# Substitutions in a nanobody against a Rhodococcus PqqD family protein

The target was a PqqD family protein from an unclassified Rhodococcus.

Target sequence: MSQTFVVEASRVTWTNSGVEIVILDLEGSQYFALNESGCELWPLLVNGTSRDDMIAKLVDEYKISEDVAAQDVDALLDGLLERNIVKVADGSI

Starting nanobody, numbered sequentially: QVQLVESGGGSVQAGGSLRLSCAASGSISSIYGMAWFRQAPGKGREGVAVIASSTVYRDAVKGRFTISQDNAKNTLYLQMNSLKPEDTAMYYCAAAEATRRGLRALYIDAAAYWGQGTQVTVSS

Computed backbone of the complex, before any changes:
């Protein structure tokens, strides 16, 4: 079963410096930064993406194993979901 | 441990300006970036601006407010111009510690340190 994850666009605003994305939570009491690998994944999340697509992106960009990429993707997704920055998109089948 | 102390709040007429300051002390080498939040009566606390490697502003204040730092004084500033009654709120300084999660993914850190706040009141 493949889920689609997407940024809650109404909840956040951000700036990409090229080496970092700085994210401000507009509704909660938090802010974040994503490093260079987050800069590769964040645009996917803005448009809606799957776990597997994010893993493939990291494997392709950094030539790491799928297991290492999966650990990084799962940690990122868990953190973003926990903070309500990302949601599972409606209409997942 | 980090301590944050805000100052510079007050009452002004609409269209006026204020500059808020936040003095940071303690173990400040561990903080990643700093931010301003605000809370109007009966509302939740909302983000206003963040400064780290770059700056981010809430749309409602973009072009009117400027966040900046003076690293020599360990002080965060918020220059607020063209103030509106809807800017009336308690303004809070916040700082977050850098954290690592995963091997190549990011740091996501919620604000770990908060000041006591400084009141800004804008009359029409």
């Amino acid at each position: 079963m493949s889920q689609t994850f997407v940024v809650e666009a109404s909840r956040v605003t951000w700036t990409n410096s090229g080496v970092e994305i700085v994210i401000l939570d507009l509704e909660g009491s938090q802010y974040f930064a994503l490093n260079e690998s987050g800069c590769e994944l964040w645009p996917l999340l803005v448009n809606g993406t799957s776990r597997d697509d994010m893993i493939a992106k990291l494997v392709d960009e950094y030539k790491i194993s799928e297991d290492v990429a999966a650990q990084d993707v799962d940690a990122l997704l868990d953190g973003l979901l926990e903070r309500n920055i990302v949601k599972v998109a409606d209409g997942s089948i | 441990q980090v301590q944050l102390v805000e100052s510079g709040g007050g009452s002004v007429q609409a269209g006026g300006s204020l500059r808020l300051s936040c003095a940071a002390s303690g173990s400040i080498s561990s903080i990643y970036g700093m931010a301003w939040f605000r809370q109007a009566p009966g509302k939740g606390r909302e983000g206003v601006a963040v400064i780290a490697s770059s700056t981010v502003y809430r749309d409602a204040v973009k072009g009117r407010f400027t966040i900046s730092q003076d690293n020599a004084k360990n002080t965060l500033y918020l220059q607020m111009n063209s103030l509106k009654p809807e800017d009336t709120a308690m303004y809070y300084c916040a700082a977050a510690e850098a954290t690592r999660r995963g091997l190549r993914a990011l740091y996501i850190d919620a604000a770990a340190y908060w000041g006591q706040g400084t009141q800004v009141t804008v009359s029409s």

Every structure and binding outcome described here was computed rather than measured.

## Trial 1: Positions 105 and 106

Changing alanine 105 to glycine and leucine 106 to glutamate in the binder's CDR3 loop left predicted binding about the same. Leu106's packing against target Leu34 and Leu76 disappeared, while a backbone hydrogen bond to target Asn35 passed from residue 105 to 106. New hydrogen bonds from binder Ser53 to target Ser17 and Glu20 may have compensated. The starting design remained the running best.

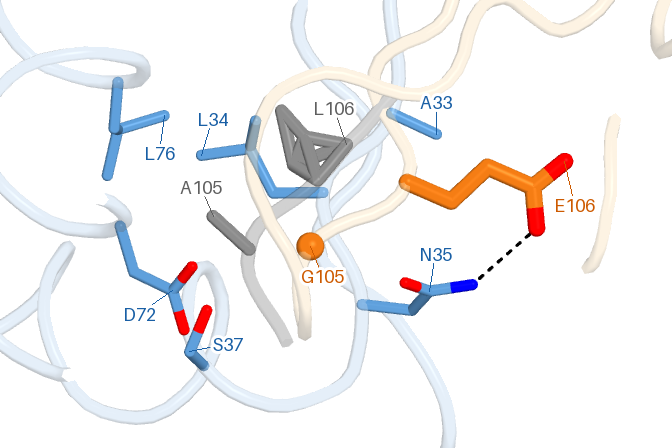
Alanine 105 to glycine and leucine 106 to glutamate near target Leu34, Asn35 and Leu76, with old side chains gray, new ones orange and target residues blue. These views use one predicted model apiece and draw its polar contacts as dashes; only those that persist from model to model count as bonds in the text.

## Trial 2: Position 56

Valine 56 to tyrosine, in CDR2, made the modelled interaction much weaker. Valine had rested against target strand residues Thr13, Trp14, Thr15, Val22 and Leu24. The variant could not be placed reliably, perhaps because a rigid aromatic ring did not fit there.

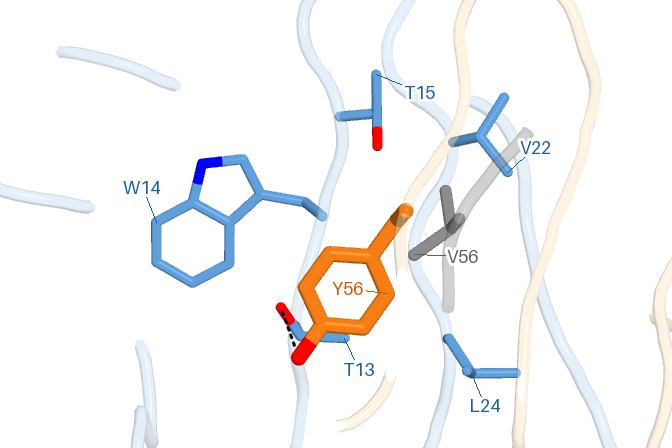
Valine 56 to tyrosine beside target Trp14, Val22 and Leu24.

## Trial 3: Positions 54 and 56

Together, serine 54 to tyrosine and valine 56 to threonine in CDR2 were predicted to impair binding. Ser54 had only grazed the target, whereas Tyr54 packed against its Ser17. Thr56 hydrogen-bonded to target Thr15 and the Val22 backbone but lost contact with Leu24. Polar bonds may have been a poor exchange for nonpolar packing, although either substitution could have been responsible.

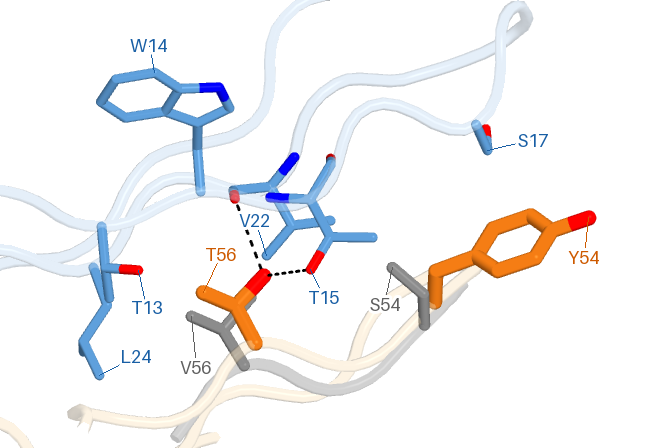
Serine 54 to tyrosine and valine 56 to threonine near target Thr15, Ser17 and Val22.

## Trial 4: Positions 107 and 108

With tyrosine 107 to tryptophan and isoleucine 108 to threonine in CDR3, the modelled interaction became far weaker. Tyr107 had brushed target Ala33 and Leu34, and Ile108 had packed against target Phe32 and Arg83. No dependable complex emerged, so the effects of added bulk and added polarity could not be separated.

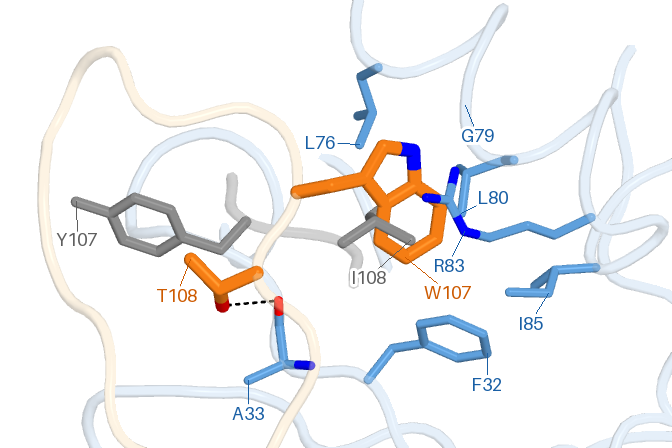
Tyrosine 107 to tryptophan and isoleucine 108 to threonine near target Phe32, Ala33 and Arg83.

## Trial 5: Positions 106 and 108

Pairing leucine 106 to glycine with isoleucine 108 to arginine weakened the modelled interaction. Gly106 made a backbone hydrogen bond to target Asn35 but had no side chain to cover Leu34 and Leu76, and Arg108 hardly reached target Phe32. Replacing Leu106 had been tolerated in trial 1, so the cost may have come from removing both hydrophobic side chains at once.

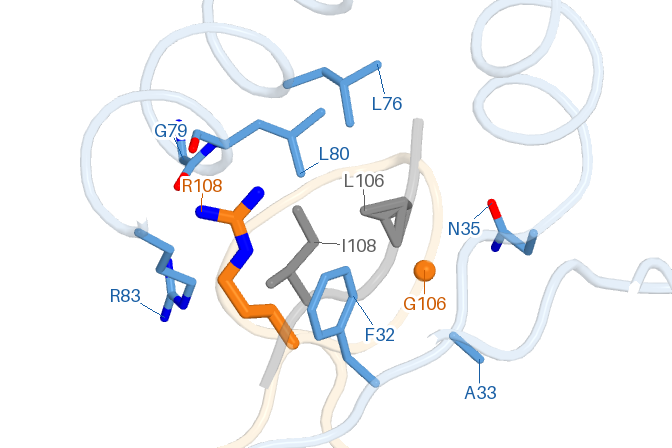
Leucine 106 to glycine and isoleucine 108 to arginine near target Phe32, Asn35 and Leu76.

## Trial 6: Positions 33 and 56

Glycine 33 to serine in CDR1, with valine 56 to leucine in CDR2, was predicted to improve binding. Ser33 kept the backbone hydrogen bond to target Tyr31 and added a side-chain hydrogen bond and packing there. The longer, still nonpolar Leu56 retained valine's partners and also reached target Ile23. Either gain may have outweighed the loss of neighboring CDR2 contacts. Both substitutions entered the running best.

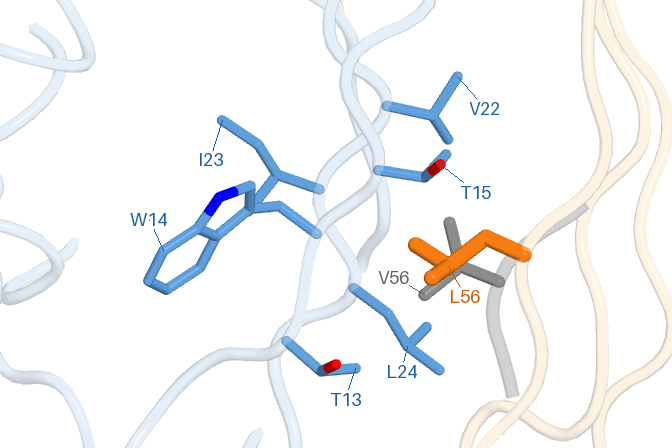
Valine 56 to leucine beside target Trp14, Val22, Ile23 and Leu24.

## Trial 7: Position 104

Arginine 104 to lysine, in CDR3, made little difference to predicted binding and was not kept. In the running best, arginine only skimmed target Asn35, Ser37, Val68 and Asp72. Lysine preserved the positive charge and a marginal contact with Asp72, so apparently little was at stake.

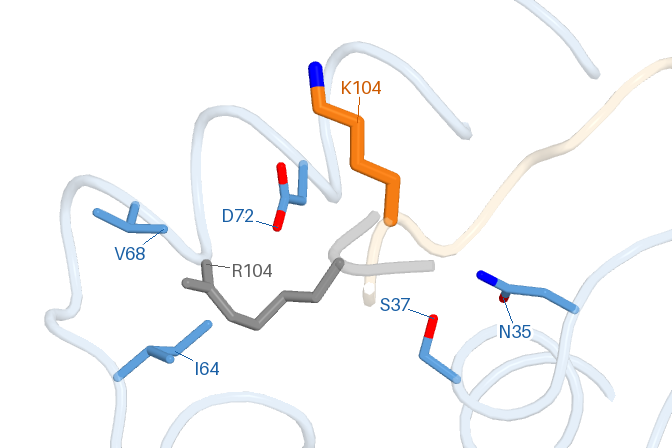
Arginine 104 to lysine near target Asn35, Ser37 and Asp72.

## Trial 8: Position 50

The CDR2 substitution valine 50 to asparagine was predicted to impair binding severely. Valine had sat against target Val22 and Tyr31, and the variant had no trustworthy placement. Burying an amide without hydrogen-bond partners is costly, which may explain the result on this largely nonpolar patch.

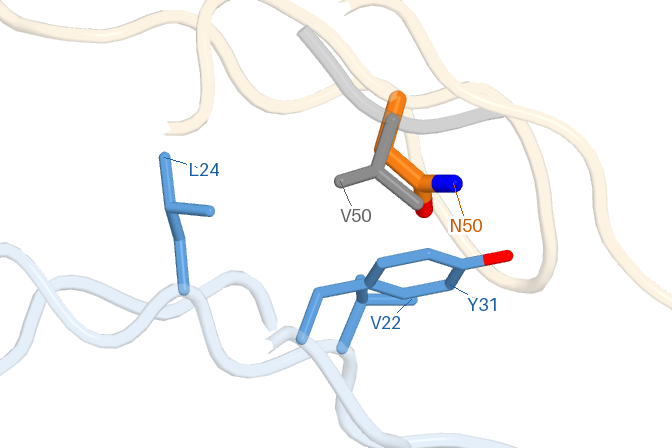
Valine 50 to asparagine, overlaid on the earlier pose, beside target Val22 and Tyr31.

## Trial 9: Position 32

Changing tyrosine 32 to serine in CDR1 strengthened the modelled interaction, and this variant became the running best. Tyr32 had hydrogen-bonded to target Glu20, whereas serine made no consistent contact. Binder Tyr107 gained packing against target Asn35, but the local contacts did not explain the improvement.

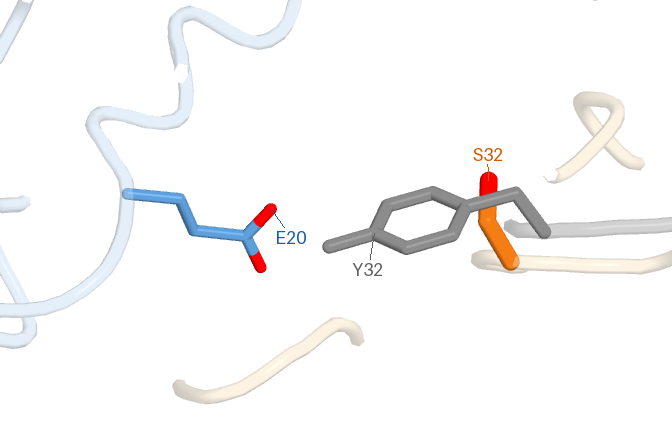
Tyrosine 32 to serine near target Glu20.

## Trial 10: Position 108

After isoleucine 108 to tryptophan, predicted binding was essentially unchanged, and isoleucine stayed. It had nestled between target strand residues Phe32 and Leu34 and helix residues Gly79, Leu80 and Arg83. The bulkier tryptophan only grazed target Glu20, Phe32 and Ala33. The contacts left it unclear why this loss cost so little.

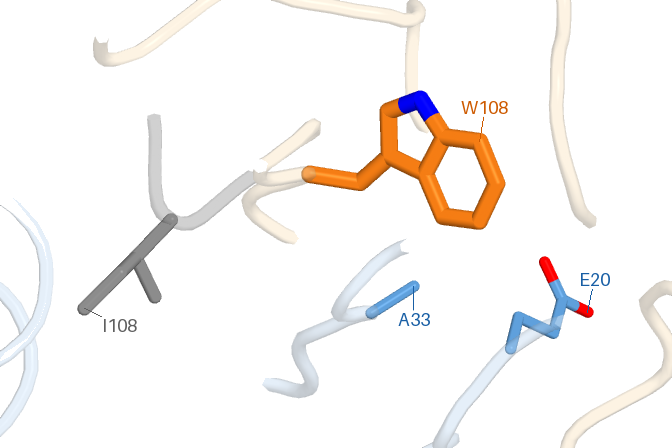
Isoleucine 108 to tryptophan near target Glu20 and Ala33, with the old binder overlaid on the new pose.

## Trial 11: Positions 50 and 56

Combining valine 50 to arginine with leucine 56 to isoleucine greatly weakened the modelled interaction. Both original residues had packed against the target's strands, sharing Val22, and the variant found no reliable binding position. A long, charged side chain or altered branching could each have disrupted that fit.

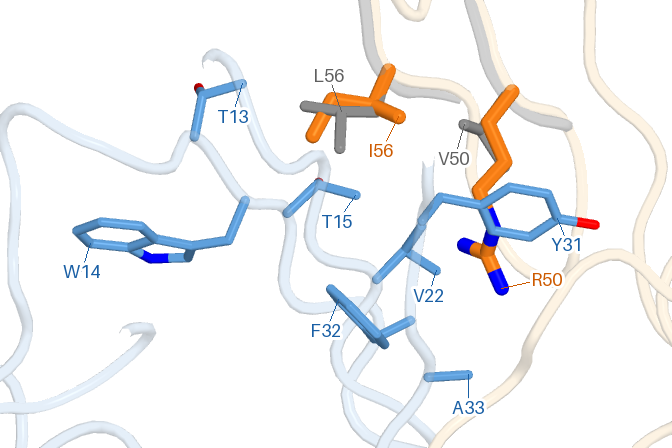
Valine 50 to arginine and leucine 56 to isoleucine, overlaid on the earlier pose, near target Trp14, Val22 and Tyr31.

## Trial 12: Position 104

Arginine 104 to lysine, repeated on the newer running best, again left predicted binding about level and was not adopted. This time arginine had packed against target Ile64 and formed a salt bridge with Asp72, which lysine scarcely contacted. That bridge probably contributed little.

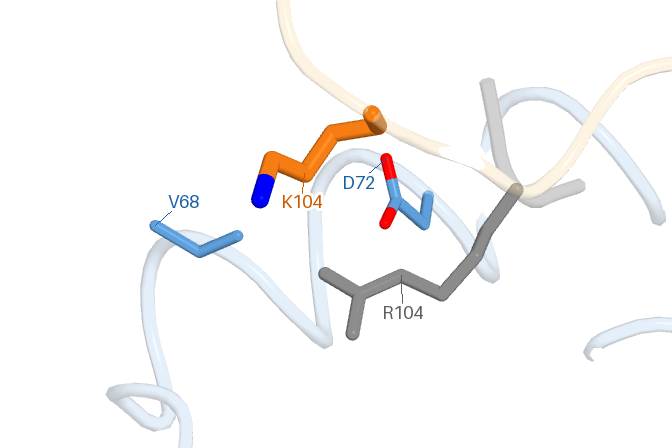
Arginine 104 to lysine near target Val68 and Asp72, with the old binder overlaid on the new pose.

## Trial 13: Positions 50 and 103

Valine 50 to tyrosine, together with leucine 103 to threonine in CDR3, was predicted to impair binding sharply. No convincing complex was obtained. Leu103 had only brushed target Asn35, so crowding where Val50 met target Val22 and Tyr31 seemed the likelier cause, though the pair could not establish that.

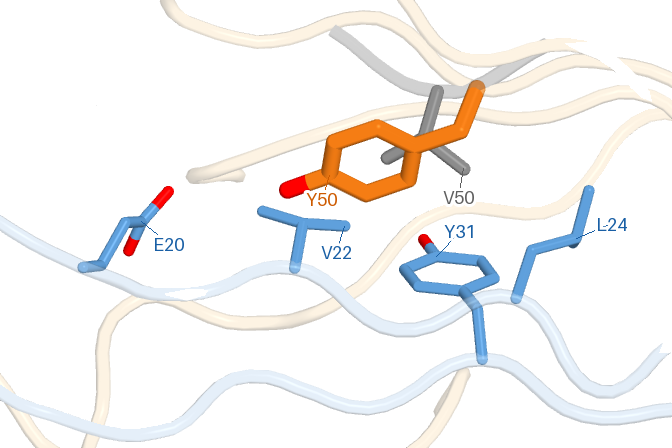
Valine 50 to tyrosine beside target Val22, Leu24 and Tyr31.

## Trial 14: Position 56

With leucine 56 to histidine, the modelled interaction got much weaker. Leucine had spanned target Thr13 to Thr15 and Val22 to Leu24, while the variant's placement was uncertain. As with tyrosine, a flat ring bearing polar atoms seemed a poor substitute for an aliphatic side chain.

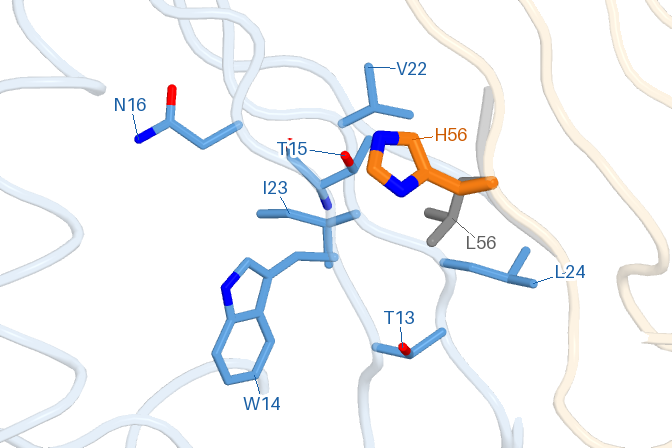
Leucine 56 to histidine, overlaid on the earlier pose, beside target Trp14, Val22 and Ile23.

## Trial 15: Position 105

Alanine 105 to leucine was predicted to improve binding and joined the running best. Alanine had made only glancing contact with target Asn35. Leucine packed against target helix residues Ser37, Leu58 and Tyr62, and its backbone hydrogen-bonded to target Asn35, Ser37 and Asp72. Binder Leu106 also gained contacts with target Leu41 and Leu58, suggesting that the larger hydrophobic side chain helped seat this stretch of CDR3.

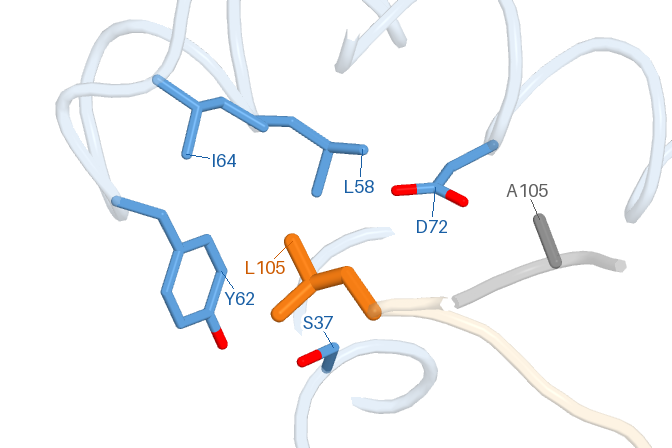
Alanine 105 to leucine near target Ser37, Leu58 and Tyr62, with the old binder overlaid on the new pose.

## Trial 16: Positions 56 and 106

Leucine 56 to tyrosine plus leucine 106 to glycine left the modelled interaction far weaker, without a credible bound arrangement. Tyrosine at 56 had already fared badly alone. Glycine additionally removed a side chain lying against target Ser37, Leu41, Leu58, Asp72 and Leu76, which may have compounded the damage.

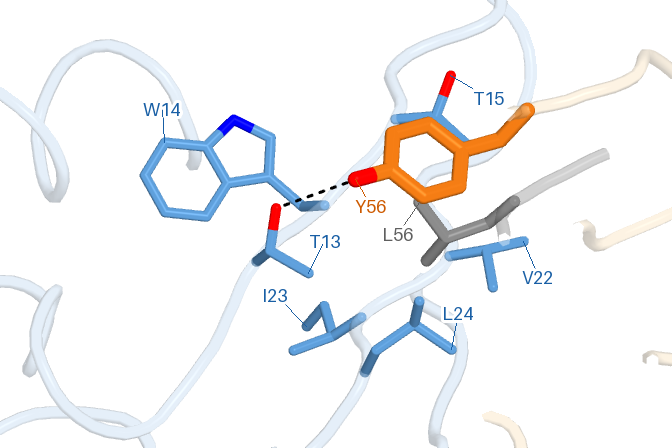
Leucine 56 to tyrosine beside target Trp14, Val22 and Ile23.

## Trial 17: Positions 54 and 56

Serine 54 to valine with leucine 56 to isoleucine was predicted to impair binding greatly. Val54 packed against target Thr15, Ser17 and Val22, where serine had made little contact. Ile56, however, lost leucine's contacts with target Thr15, Val22 and Ile23, and some CDR3 contacts vanished too. Branching closer to the backbone may have fitted less well than leucine's shape, but isoleucine was never tested alone.

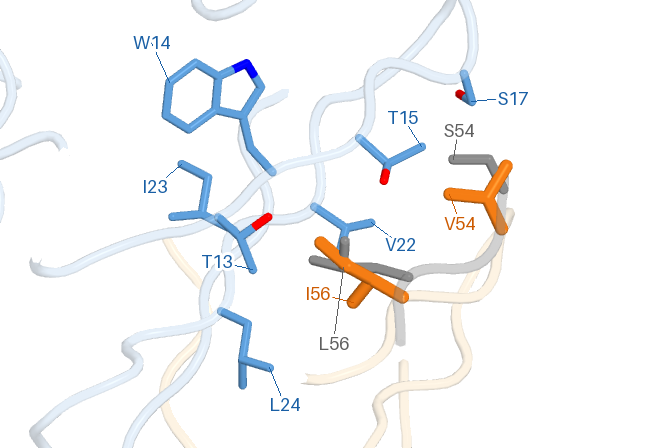
Serine 54 to valine and leucine 56 to isoleucine near target Thr15, Ser17, Val22 and Ile23.

## The final design

The overall best came from trial 15 and carried tyrosine 32 to serine, glycine 33 to serine, valine 56 to leucine and alanine 105 to leucine. Its modelled interaction was far stronger than the starting design's, with a confidently predicted interface.

Final sequence: QVQLVESGGGSVQAGGSLRLSCAASGSISSISSMAWFRQAPGKGREGVAVIASSTLYRDAVKGRFTISQDNAKNTLYLQMNSLKPEDTAMYYCAAAEATRRGLRLLYIDAAAYWGQGTQVTVSS

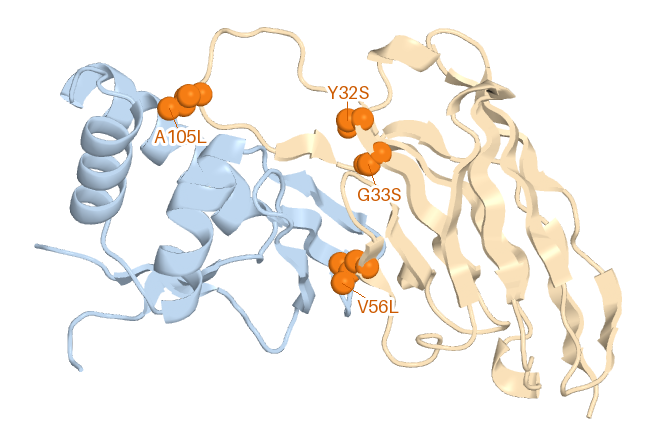
The final complex, with the target pale blue, the binder pale orange and side chains that differ from the start as orange spheres.

## What this target wants from a binder

Against the target's strands, the predictions favored aliphatic side chains of particular shapes: valine at binder position 50 and leucine at 56. Serine at 33, introduced alongside that leucine, joined binder Ala35, Phe37, Ala96 and Ala111 around target Tyr31. Serine was also preferred to tyrosine at binder position 32, for unclear reasons.

Against the target's helices, the predictions favored leucine at binder position 105, supported by backbone hydrogen bonds. Binder Leu106 and Ile108 extended this hydrophobic surface, although some replacements there were tolerated, as was lysine at 104.

The predictions argued against polar, charged or aromatic residues at binder positions 50 and 56, and against removing the hydrophobic side chains at 106 and 108 together. Even isoleucine at 56 deserved caution, though some of these warnings rested only on paired substitutions.